# Mutating a nanobody against a DUF465 protein

The target was a DUF465 domain-containing protein from a Gammaproteobacteria bacterium, possibly just one domain of it. The site was mostly helical, mixing hydrophobic, polar and charged side chains.

Target sequence: MFESDHSVVQRLLDSNDEFRRLYEKHSELNSRVDQANAGLLVMDDTELENIKKQKLHLRDQMYRIIHSQRSVATSTA

Starting nanobody (VHH): EVQLLESGGGLVQPGGSLRLSCAASGRTSSILSMAWFRQAPGKERELVSEILSILPPRYADSVKGRFTISRDNSKNTLYLQMNSLKPEDTAVYYCNAKVSRGGRMVSYWGQGTLVTVSS

Backbone model:
Amino acid sequence: MFESDHSVVQRLLDSNDEFRRLYEKHSELNSRVDQANAGLLVMDDTELENIKKQKLHLRDQMYRIIHSQRSVATSTA
Amino acid sequence: EVQLLESGGGLVQPGGSLRLSCAASGRTSSILSMAWFRQAPGKERELVSEILSILPPRYADSVKGRFTISRDNSKNTLYLQMNSLKPEDTAVYYCNAKVSRGGRMVSYWGQGTLVTVSS
């Protein structure tokens, strides 16, 4: 049975502590970027750019985990 | 603990538009995913749309192309833009948030907001 990316993420959030920590950190940084762009949080351009880079790295780490799970699930189906 | 309050429902003619809002409060930093569900009279509650921070939104087939989910993290608010509304969209719409608590996922639900599509 083929499992969607959304189902994989929901399962990982429930069962994988490392993935959940990455996801939680990404969500925190996303909120800080949104607040800075909305003028609700004062942040210089260098700090904002560093946070955006960190978000990208976290997302890439999570995508690698997601794709490894889809590869395994696909091969066993 | 997370509290969810939906708003924006109402009576609208077929073909019209509505924008639903769900204001989240409490431990909102613990929210890992959010979604809209709906329940029409005499029917089971169904997923309308789901948003996760690292994936594109997911939509029920019946609403694709007409509904758009979005989230404003700075306001802790989830939105559902509903366009080209049809009588079959009539339902109570519920906001859902999934939260991590002690290594477990827990769902929180709002009270719902009624959308009626009628000529």
């Amino acid at each position: 049975m083929f499992e969607s990316d959304h189902s994989v993420v929901q399962r990982l959030l429930d069962s994988n502590d490392e993935f959940r920590r990455l996801y939680e950190k990404h969500s925190e940084l996303n909120s800080r970027v949104d607040q800075a762009n909305a003028g609700l949080l004062v942040m210089d351009d260098t700090e904002l750019e560093n946070i955006k880079k960190q978000k990208l790295h976290l997302r890439d780490q999570m995508y690698r985990i997601i794709h490894s799970q889809r590869s395994v699930a696909t091969s066993t189906a | 603990e997370v509290q969810l309050l939906e708003s924006g429902g109402g009576l609208v003619q077929p073909g019209g538009s509505l924008r639903l809002s769900c204001a989240a409060s409490g431990r909102t930093s613990s929210i890992l995913s959010m979604a809209w569900f709906r329940q029409a009279p005499g029917k089971e509650r169904e997923l309308v749309s789901e948003i996760l921070s690292i994936l594109p939104p997911r939509y029920a087939d019946s609403v694709k192309g007409r509904f758009t989910i979005s989230r404003d993290n700075s306001k802790n608010t989830l939105y559902l833009q509903m366009n080209s509304l049809k009588p079959e969209d009539t339902a109570v719409y519920y906001c859902n948030a999934k939260v991590s608590r002690g290594g477990r996922m827990v769902s929180y639900w709002g009270q719902g907001t009624l959308v009626t599509v009628s000529s």

Numbering is sequential along each chain, not an antibody scheme. Mutations are always in the nanobody, and the residues they contact are the target's. All structures and binding effects were computed, not measured. Each mutant was built on and compared with the current lead, initially the starting nanobody.

## Mutant 1

Ile54Val was paired with Gly103Asp. Ile54, in CDR2, packed against the target's Tyr23, His26, Arg59 and Met62, with a backbone hydrogen bond to Tyr63. Gly103, in CDR3, grazed Asp14 and Arg20.

Predicted affinity was lower. Valine lost Arg59, and aspartate only brushed Arg20. The shorter side chain may have underfilled its site, though either mutation could be responsible.

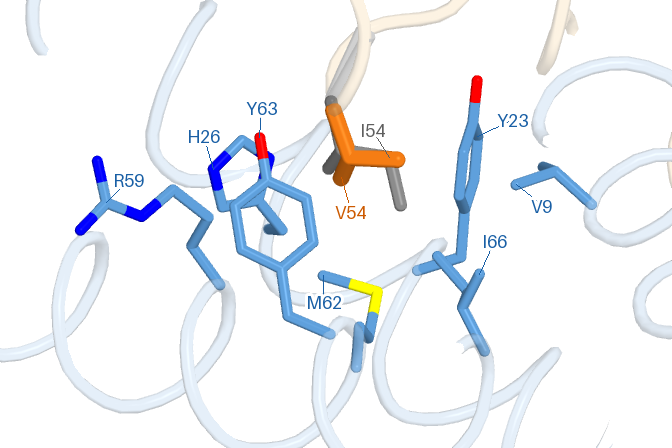
Ile54Val near target Tyr23, His26, Arg59 and Met62, with the old side chain gray, the new one orange and target residues blue. The close-ups each come from a single predicted structure, whose polar contacts are dashed; the description keeps to bonds found in a majority of the models.

## Mutant 2

Ile54Phe and Pro56Phe put aromatic rings into CDR2, replacing the isoleucine against target Tyr23 and Met62 and a proline whose backbone hydrogen-bonded to His6.

The pair had lower predicted affinity. Phe54 additionally reached Val9, Phe19 and Ile66 but lost the backbone bond to Tyr63, while Phe56 kept the His6 bond. Wider packing may not have repaid the lost bond or the loss of proline's rigidity.

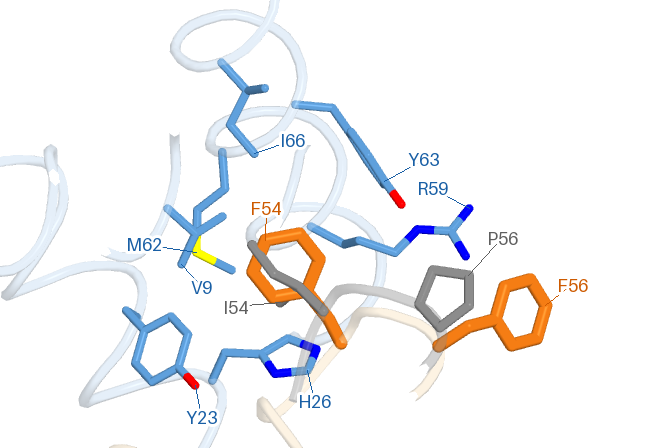
Ile54Phe and Pro56Phe with target Val9, Tyr23, Met62, Tyr63 and Ile66.

## Mutant 3

Leu55Asp came with Arg58Tyr. Leu55 lay against the target's Asp5, His6 and Val9, and Arg58 against His6.

Predicted affinity fell. Tyr58 still touched His6, and Asp55 hydrogen-bonded to Tyr63, but its carboxylate sat close to Asp5. Charge repulsion plausibly contributed, as did losing the bond between nanobody Pro56 and target His6.

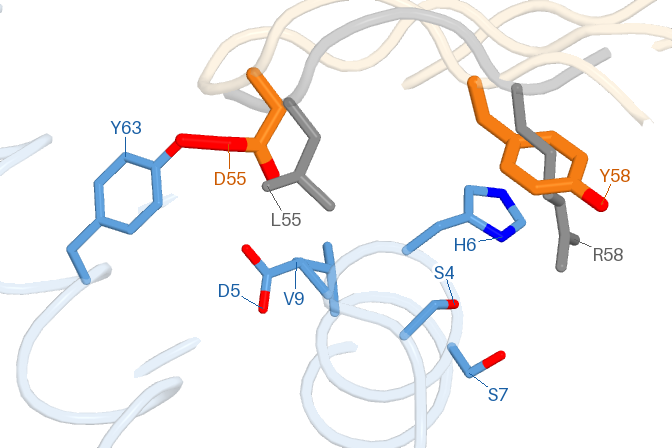
Leu55Asp and Arg58Tyr with target Asp5, His6, Val9 and Tyr63.

## Mutant 4

Leu52His alone replaced a CDR2 leucine that packed against target His6 and Val9.

The result was lower predicted affinity. Histidine made only glancing contact with His6, Val9 and Tyr23. A rigid, polar ring probably suits this spot less than a flexible hydrophobic chain.

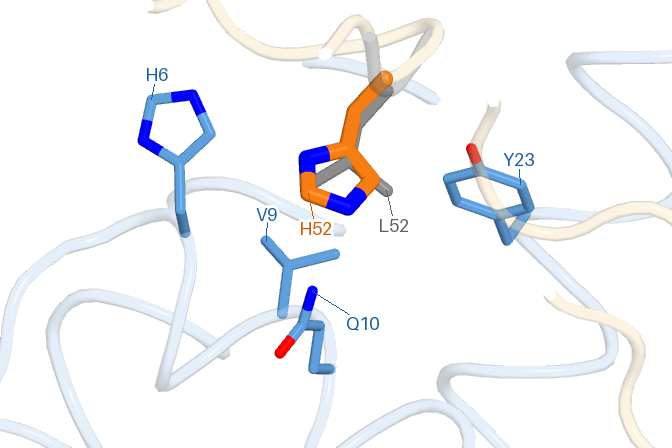
Leu52His with target His6, Val9, Gln10 and Tyr23.

## Mutant 5

Leu52Met changed the same leucine, beside target His6 and Val9.

Predicted affinity was essentially unchanged, and the current lead stayed. Methionine packed against Val9 and Gln10, apparently an even trade. Nanobody Leu32 lost contact with target Arg20 both here and with histidine, so that loss alone hardly explains histidine's result.

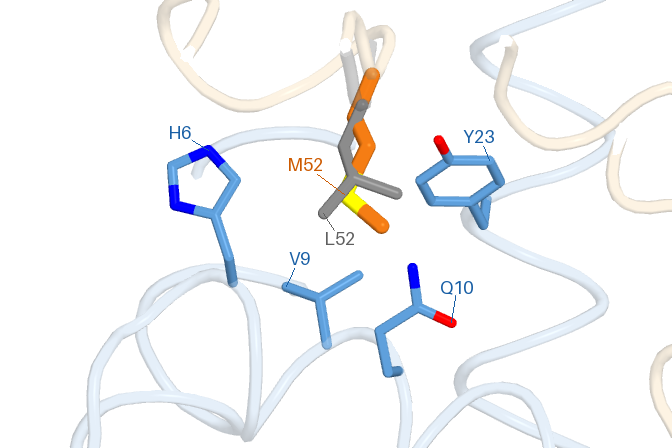
Leu52Met with target His6, Val9, Gln10 and Tyr23.

## Mutant 6

Pro56Glu replaced the proline whose backbone hydrogen-bonded to target His6.

This left predicted affinity about level, and the mutation was not kept. Glutamate preserved the bond. Because that contact uses the main chain, the position seems not to require proline.

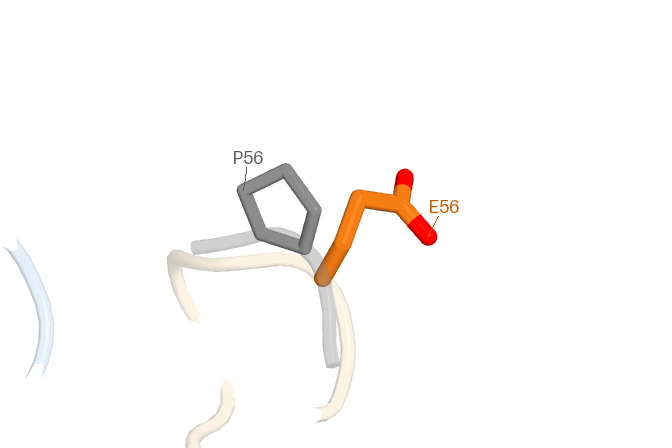
Pro56Glu, with no target residue close enough to be drawn.

## Mutant 7

Ser53Arg and Leu55Trp enlarged two CDR2 residues. Ser53 hydrogen-bonded to target Tyr23 through both backbone and side chain, while Leu55 covered Asp5, His6 and Val9.

Predicted affinity was far lower. The nanobody could not be placed reliably, so there were no contacts to interpret. Crowding in a closely fitted loop is one possible cause.

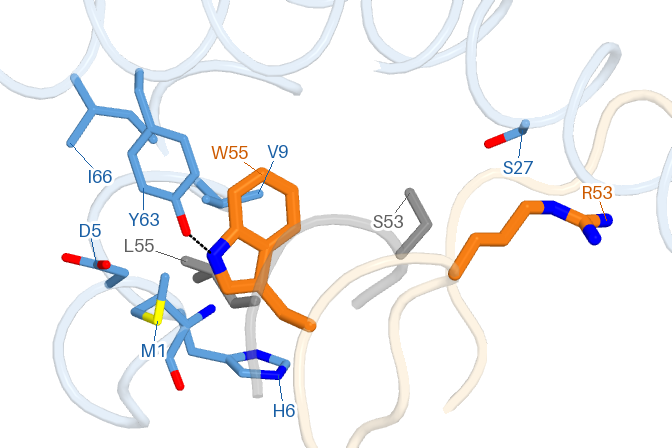
Ser53Arg and Leu55Trp with target Asp5, His6, Val9, Ser27 and Tyr63.

## Mutant 8

This mutant combined Glu50Leu, Leu55Thr and Gly103Glu. Glu50 hydrogen-bonded to the target's Gln10, Leu55 touched Asp5, His6 and Val9, and Gly103 skimmed Asp14 and Arg20.

Together they lowered predicted affinity. Leu50 touched Gln10 but could not hydrogen-bond through its side chain, and Thr55 no longer reached Val9. Glu103 made a backbone bond to Arg20 but brought negative charge near Asp17. Each mutation had a plausible cost.

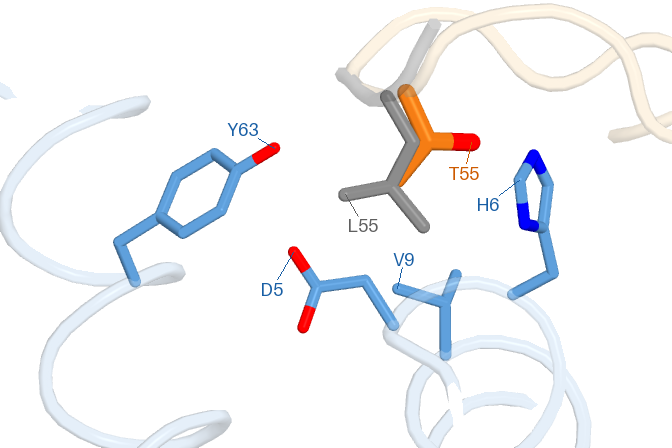
Leu55Thr with target Asp5, His6, Val9 and Tyr63.

## Mutant 9

Leu52Phe, Ile54Arg and Ser100Gly were made together. Leu52 rested on target His6 and Val9, Ile54 sat among Tyr23, His26, Arg59 and Met62, and Ser100 lightly touched Arg20 and Glu24.

Predicted affinity dropped sharply, and the model found no dependable binding position. Arginine at 54 is a suspect, since it would put positive charge into a largely hydrophobic site beside target Arg59.

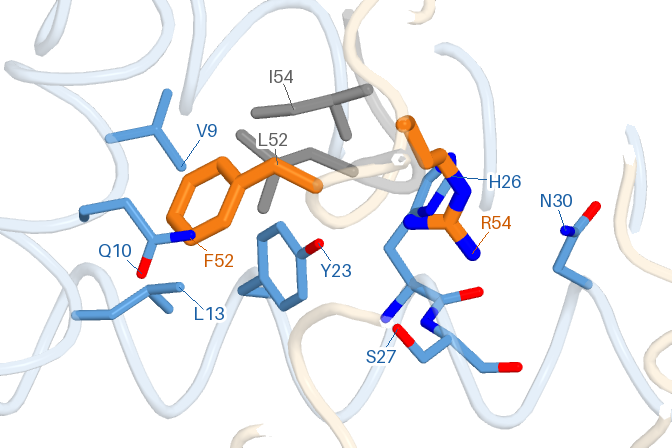
Leu52Phe and Ile54Arg laid onto the earlier design's pose, with target Val9, Gln10, Tyr23 and His26.

## Mutant 10

Ser53Asn was combined with Ile54Arg, replacing the serine bonded to target Tyr23 and the isoleucine packed between Tyr23, His26, Arg59 and Met62.

Much lower predicted affinity followed, again without a trustworthy complex. Sharing Ile54Arg with the previous mutant strengthened the suspicion against it, although it was never tested alone.

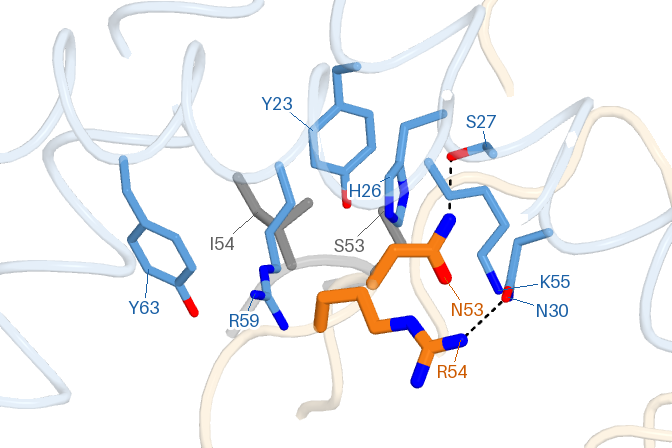
Ser53Asn and Ile54Arg with target Tyr23, His26, Arg59 and Tyr63.

## Mutant 11

Ser53Thr was paired with Arg58Asn. Ser53 made backbone and side-chain hydrogen bonds to target Tyr23, and Arg58 leaned on His6.

Predicted affinity was higher, and this mutant became the current lead. Thr53 kept only the backbone bond, Asn58 still touched His6, and nanobody Glu50 gained packing against His6. These contacts do not clearly explain the gain. Threonine's branching may have steadied the loop, or the smaller Asn58 may have made room around His6.

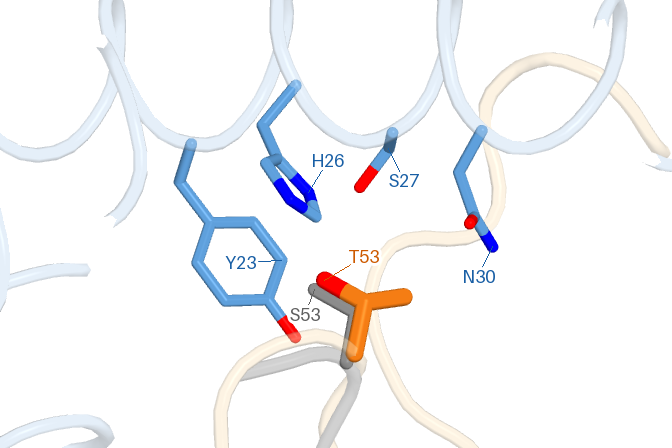
Ser53Thr with target Tyr23, His26, Ser27 and Asn30.

## Mutant 12

Next came Leu52Tyr, Pro56Tyr and Ser100Arg. Leu52 touched target His6 and Val9, and Pro56 bonded to His6. In the current lead, Ser100 packed against and hydrogen-bonded to Glu24.

The combination gave lower predicted affinity. Tyr52 added contacts with Leu13 and Tyr23, and Tyr56 kept the backbone bond. Arg100 formed a salt bridge with Glu24 but sat near the like-charged Arg20. The nanobody also lost hydrogen bonds from Lys98 to Gln10 and Gly103 to Arg20, suggesting that the larger residues disturbed CDR3.

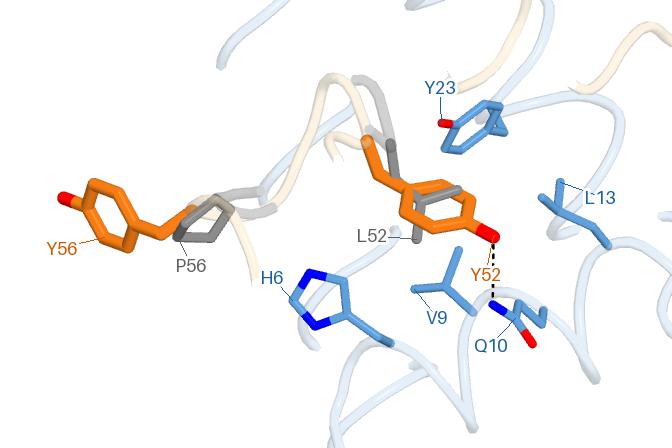
Leu52Tyr and Pro56Tyr with target His6, Val9, Leu13 and Tyr23.

## Mutant 13

Leu52His returned alongside Thr53Met. Leu52 packed against target His6 and Val9, and Thr53's backbone bonded to Tyr23.

Predicted affinity was far lower. His52 now packed against His6, Val9 and Gln10, and Met53 against Tyr23 with its backbone bond intact. However, nanobody Leu32 lost Glu24, Ile54 lost Arg59, and framework Asn73 lost its hydrogen bond to Asp34. The nanobody may have shifted, though the contacts only partly explain so large a drop.

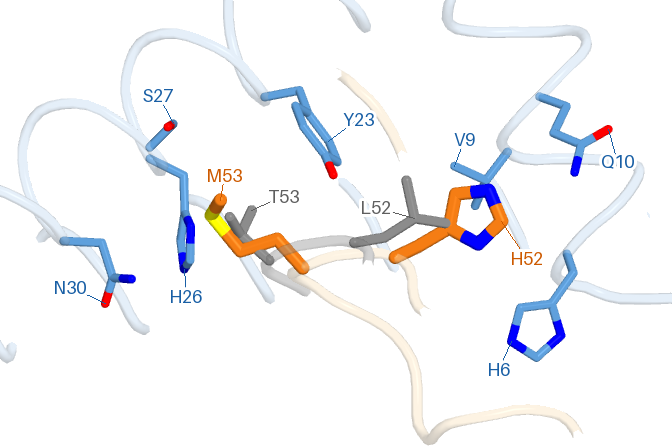
Leu52His and Thr53Met with target His6, Val9, Gln10 and Tyr23.

## Mutant 14

Leu52Asn and Ile54Leu replaced the leucine against target His6 and Val9 and the isoleucine against Tyr23, His26, Arg59 and Met62.

Predicted affinity went down. Asn52 left His6 and Val9 for Tyr23, Leu54 exchanged His26 packing for Tyr63, and nanobody Glu50 lost its bond to Gln10. As with histidine, a polar residue at 52 may have been a poor substitute for leucine.

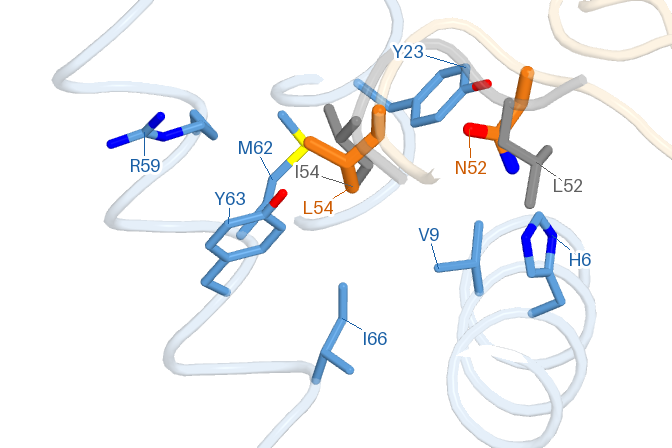
Leu52Asn and Ile54Leu with target His6, Val9, Tyr23, Met62 and Tyr63.

## Mutant 15

Ser33Thr added a methyl group in CDR1. Ser33 had hydrogen-bonded to target Gln10 at the start but hardly touched it in the current lead.

This raised predicted affinity and was carried forward. Thr33 packed against Tyr23, and nanobody Met105 gained contact with Arg20. The methyl probably filled a small gap beside the aromatic ring.

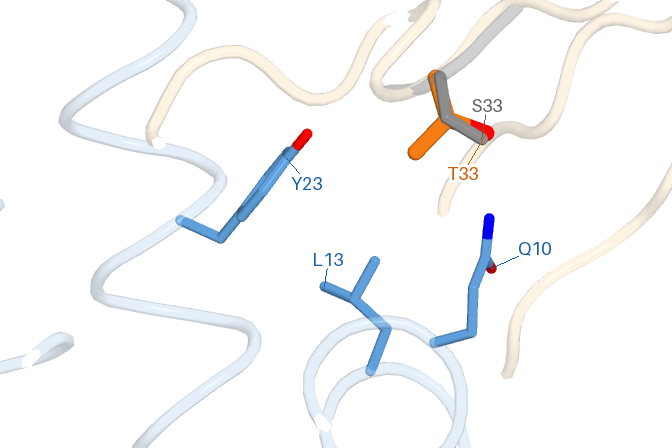
Ser33Thr with target Gln10, Leu13 and Tyr23.

## Mutant 16

Thr53Tyr, Ile54Met and Ser100Trp came together. Thr53 bonded to target Tyr23, Ile54 packed against Tyr23, His26, Arg59, Met62 and Tyr63, and Ser100 touched Arg20 and bonded to Glu24.

Predicted affinity came out lower. Tyr53 packed against Tyr23 and Ser27. Met54 reached Ile66 but gave up His26, Arg59 and the backbone bond to Tyr63. Trp100 lay against Asp14 and Arg20 without the Glu24 bond. The new packing apparently did not make up for those losses.

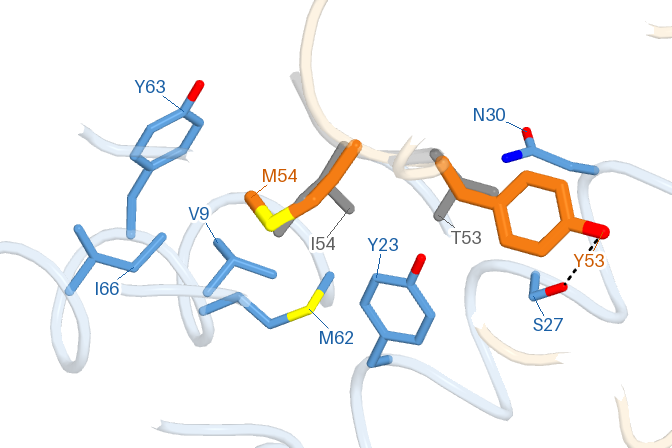
Thr53Tyr and Ile54Met with target Tyr23, Ser27, Met62, Tyr63 and Ile66.

## Mutant 17

Leu52Met was retried with Lys98Arg and Ser107Asp. Leu52 touched target His6 and Val9. In CDR3, Lys98 hydrogen-bonded to Gln10, and Ser107 had no persistent target contact.

With higher predicted affinity, this became the current lead. Met52 covered His6, Val9 and Gln10, while Asp107 made no lasting contact. Arg98 kept the Gln10 bond and added a salt bridge to Asp14, and nanobody Thr33 traded Tyr23 packing for a bond to Gln10. Since Leu52Met had been neutral earlier, the salt bridge is an attractive explanation, but no mutant isolated it.

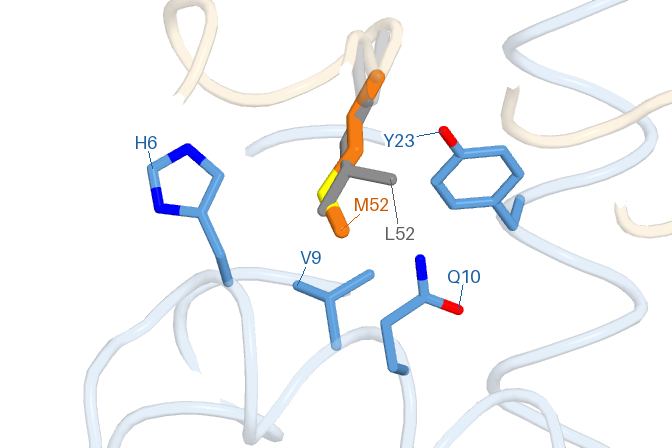
Leu52Met with target His6, Val9, Gln10 and Tyr23.

## Mutant 18

Met52Leu, Asn58Met and Arg98Asp were combined. Met52 packed against target His6, Val9 and Gln10, Asn58 touched His6, and Arg98 engaged Gln10 and Asp14.

Predicted affinity was much lower, and the modelled placement was too uncertain to interpret. Leucine at 52 had been tolerated before. Charge reversal at 98 seems the likelier cause, since it would turn attraction to Asp14 into repulsion, though Asn58Met may have contributed.

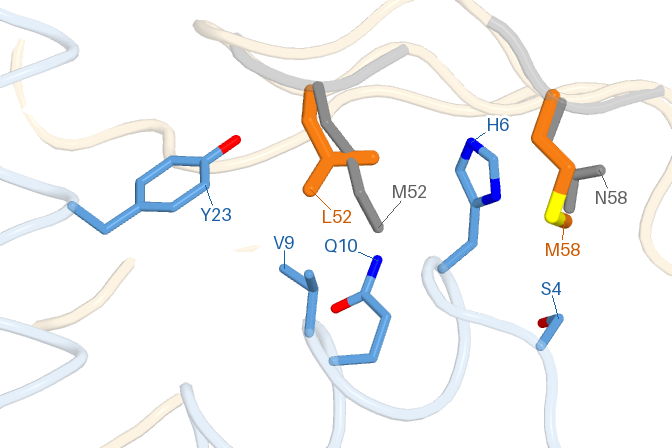
Met52Leu and Asn58Met laid onto the earlier design's pose, with target His6, Val9 and Gln10.

## The final design and what the target wants

Mutant 17 was the best overall, carrying Ser33Thr, Leu52Met, Ser53Thr, Arg58Asn, Lys98Arg and Ser107Asp. Its interface was modelled with confidence, and its predicted affinity was far higher than the starting nanobody's.

Final sequence: EVQLLESGGGLVQPGGSLRLSCAASGRTSSILTMAWFRQAPGKERELVSEIMTILPPNYADSVKGRFTISRDNSKNTLYLQMNSLKPEDTAVYYCNARVSRGGRMVDYWGQGTLVTVSS

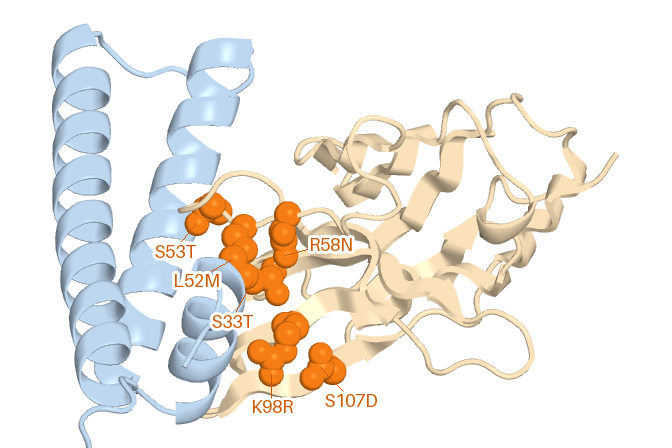
The final complex, with the target pale blue, the nanobody pale orange and the side chains that differ from the start as orange spheres.

The predictions favored a closely fitted CDR2. That meant leucine or methionine at 52 against target His6 and Val9, small threonine at 53 beside Tyr23 and His26, isoleucine at 54 among Tyr23, His26, Arg59 and Met62, and leucine at 55 near Asp5 and His6. Backbone bonds from nanobody positions 53, 54 and 56 held target Tyr23, Tyr63 and His6, respectively. Position 56 accepted proline or glutamate, and Asn58 rested on His6.

Around that loop, the favored design hydrogen-bonded to target Gln10 through Thr33, Glu50 and Arg98, with Arg98 also pairing with Asp14. Small Ser100 and Gly103 bonded to target Glu24 and Arg20, while hydrophobic Leu32 and Met105 covered Tyr23 and Leu13, respectively.

The predictions disfavored polar or aromatic residues at 52, bulk at 53, arginine at 54, and acids at 55, 98 or 103 near the target's aspartates. Most of this evidence came from combined mutations, so the individual preferences remain inferences. Overall, modelled affinity favored modest changes that preserved backbone hydrogen bonds and matched local charge over large side chains that simply touched more of the target.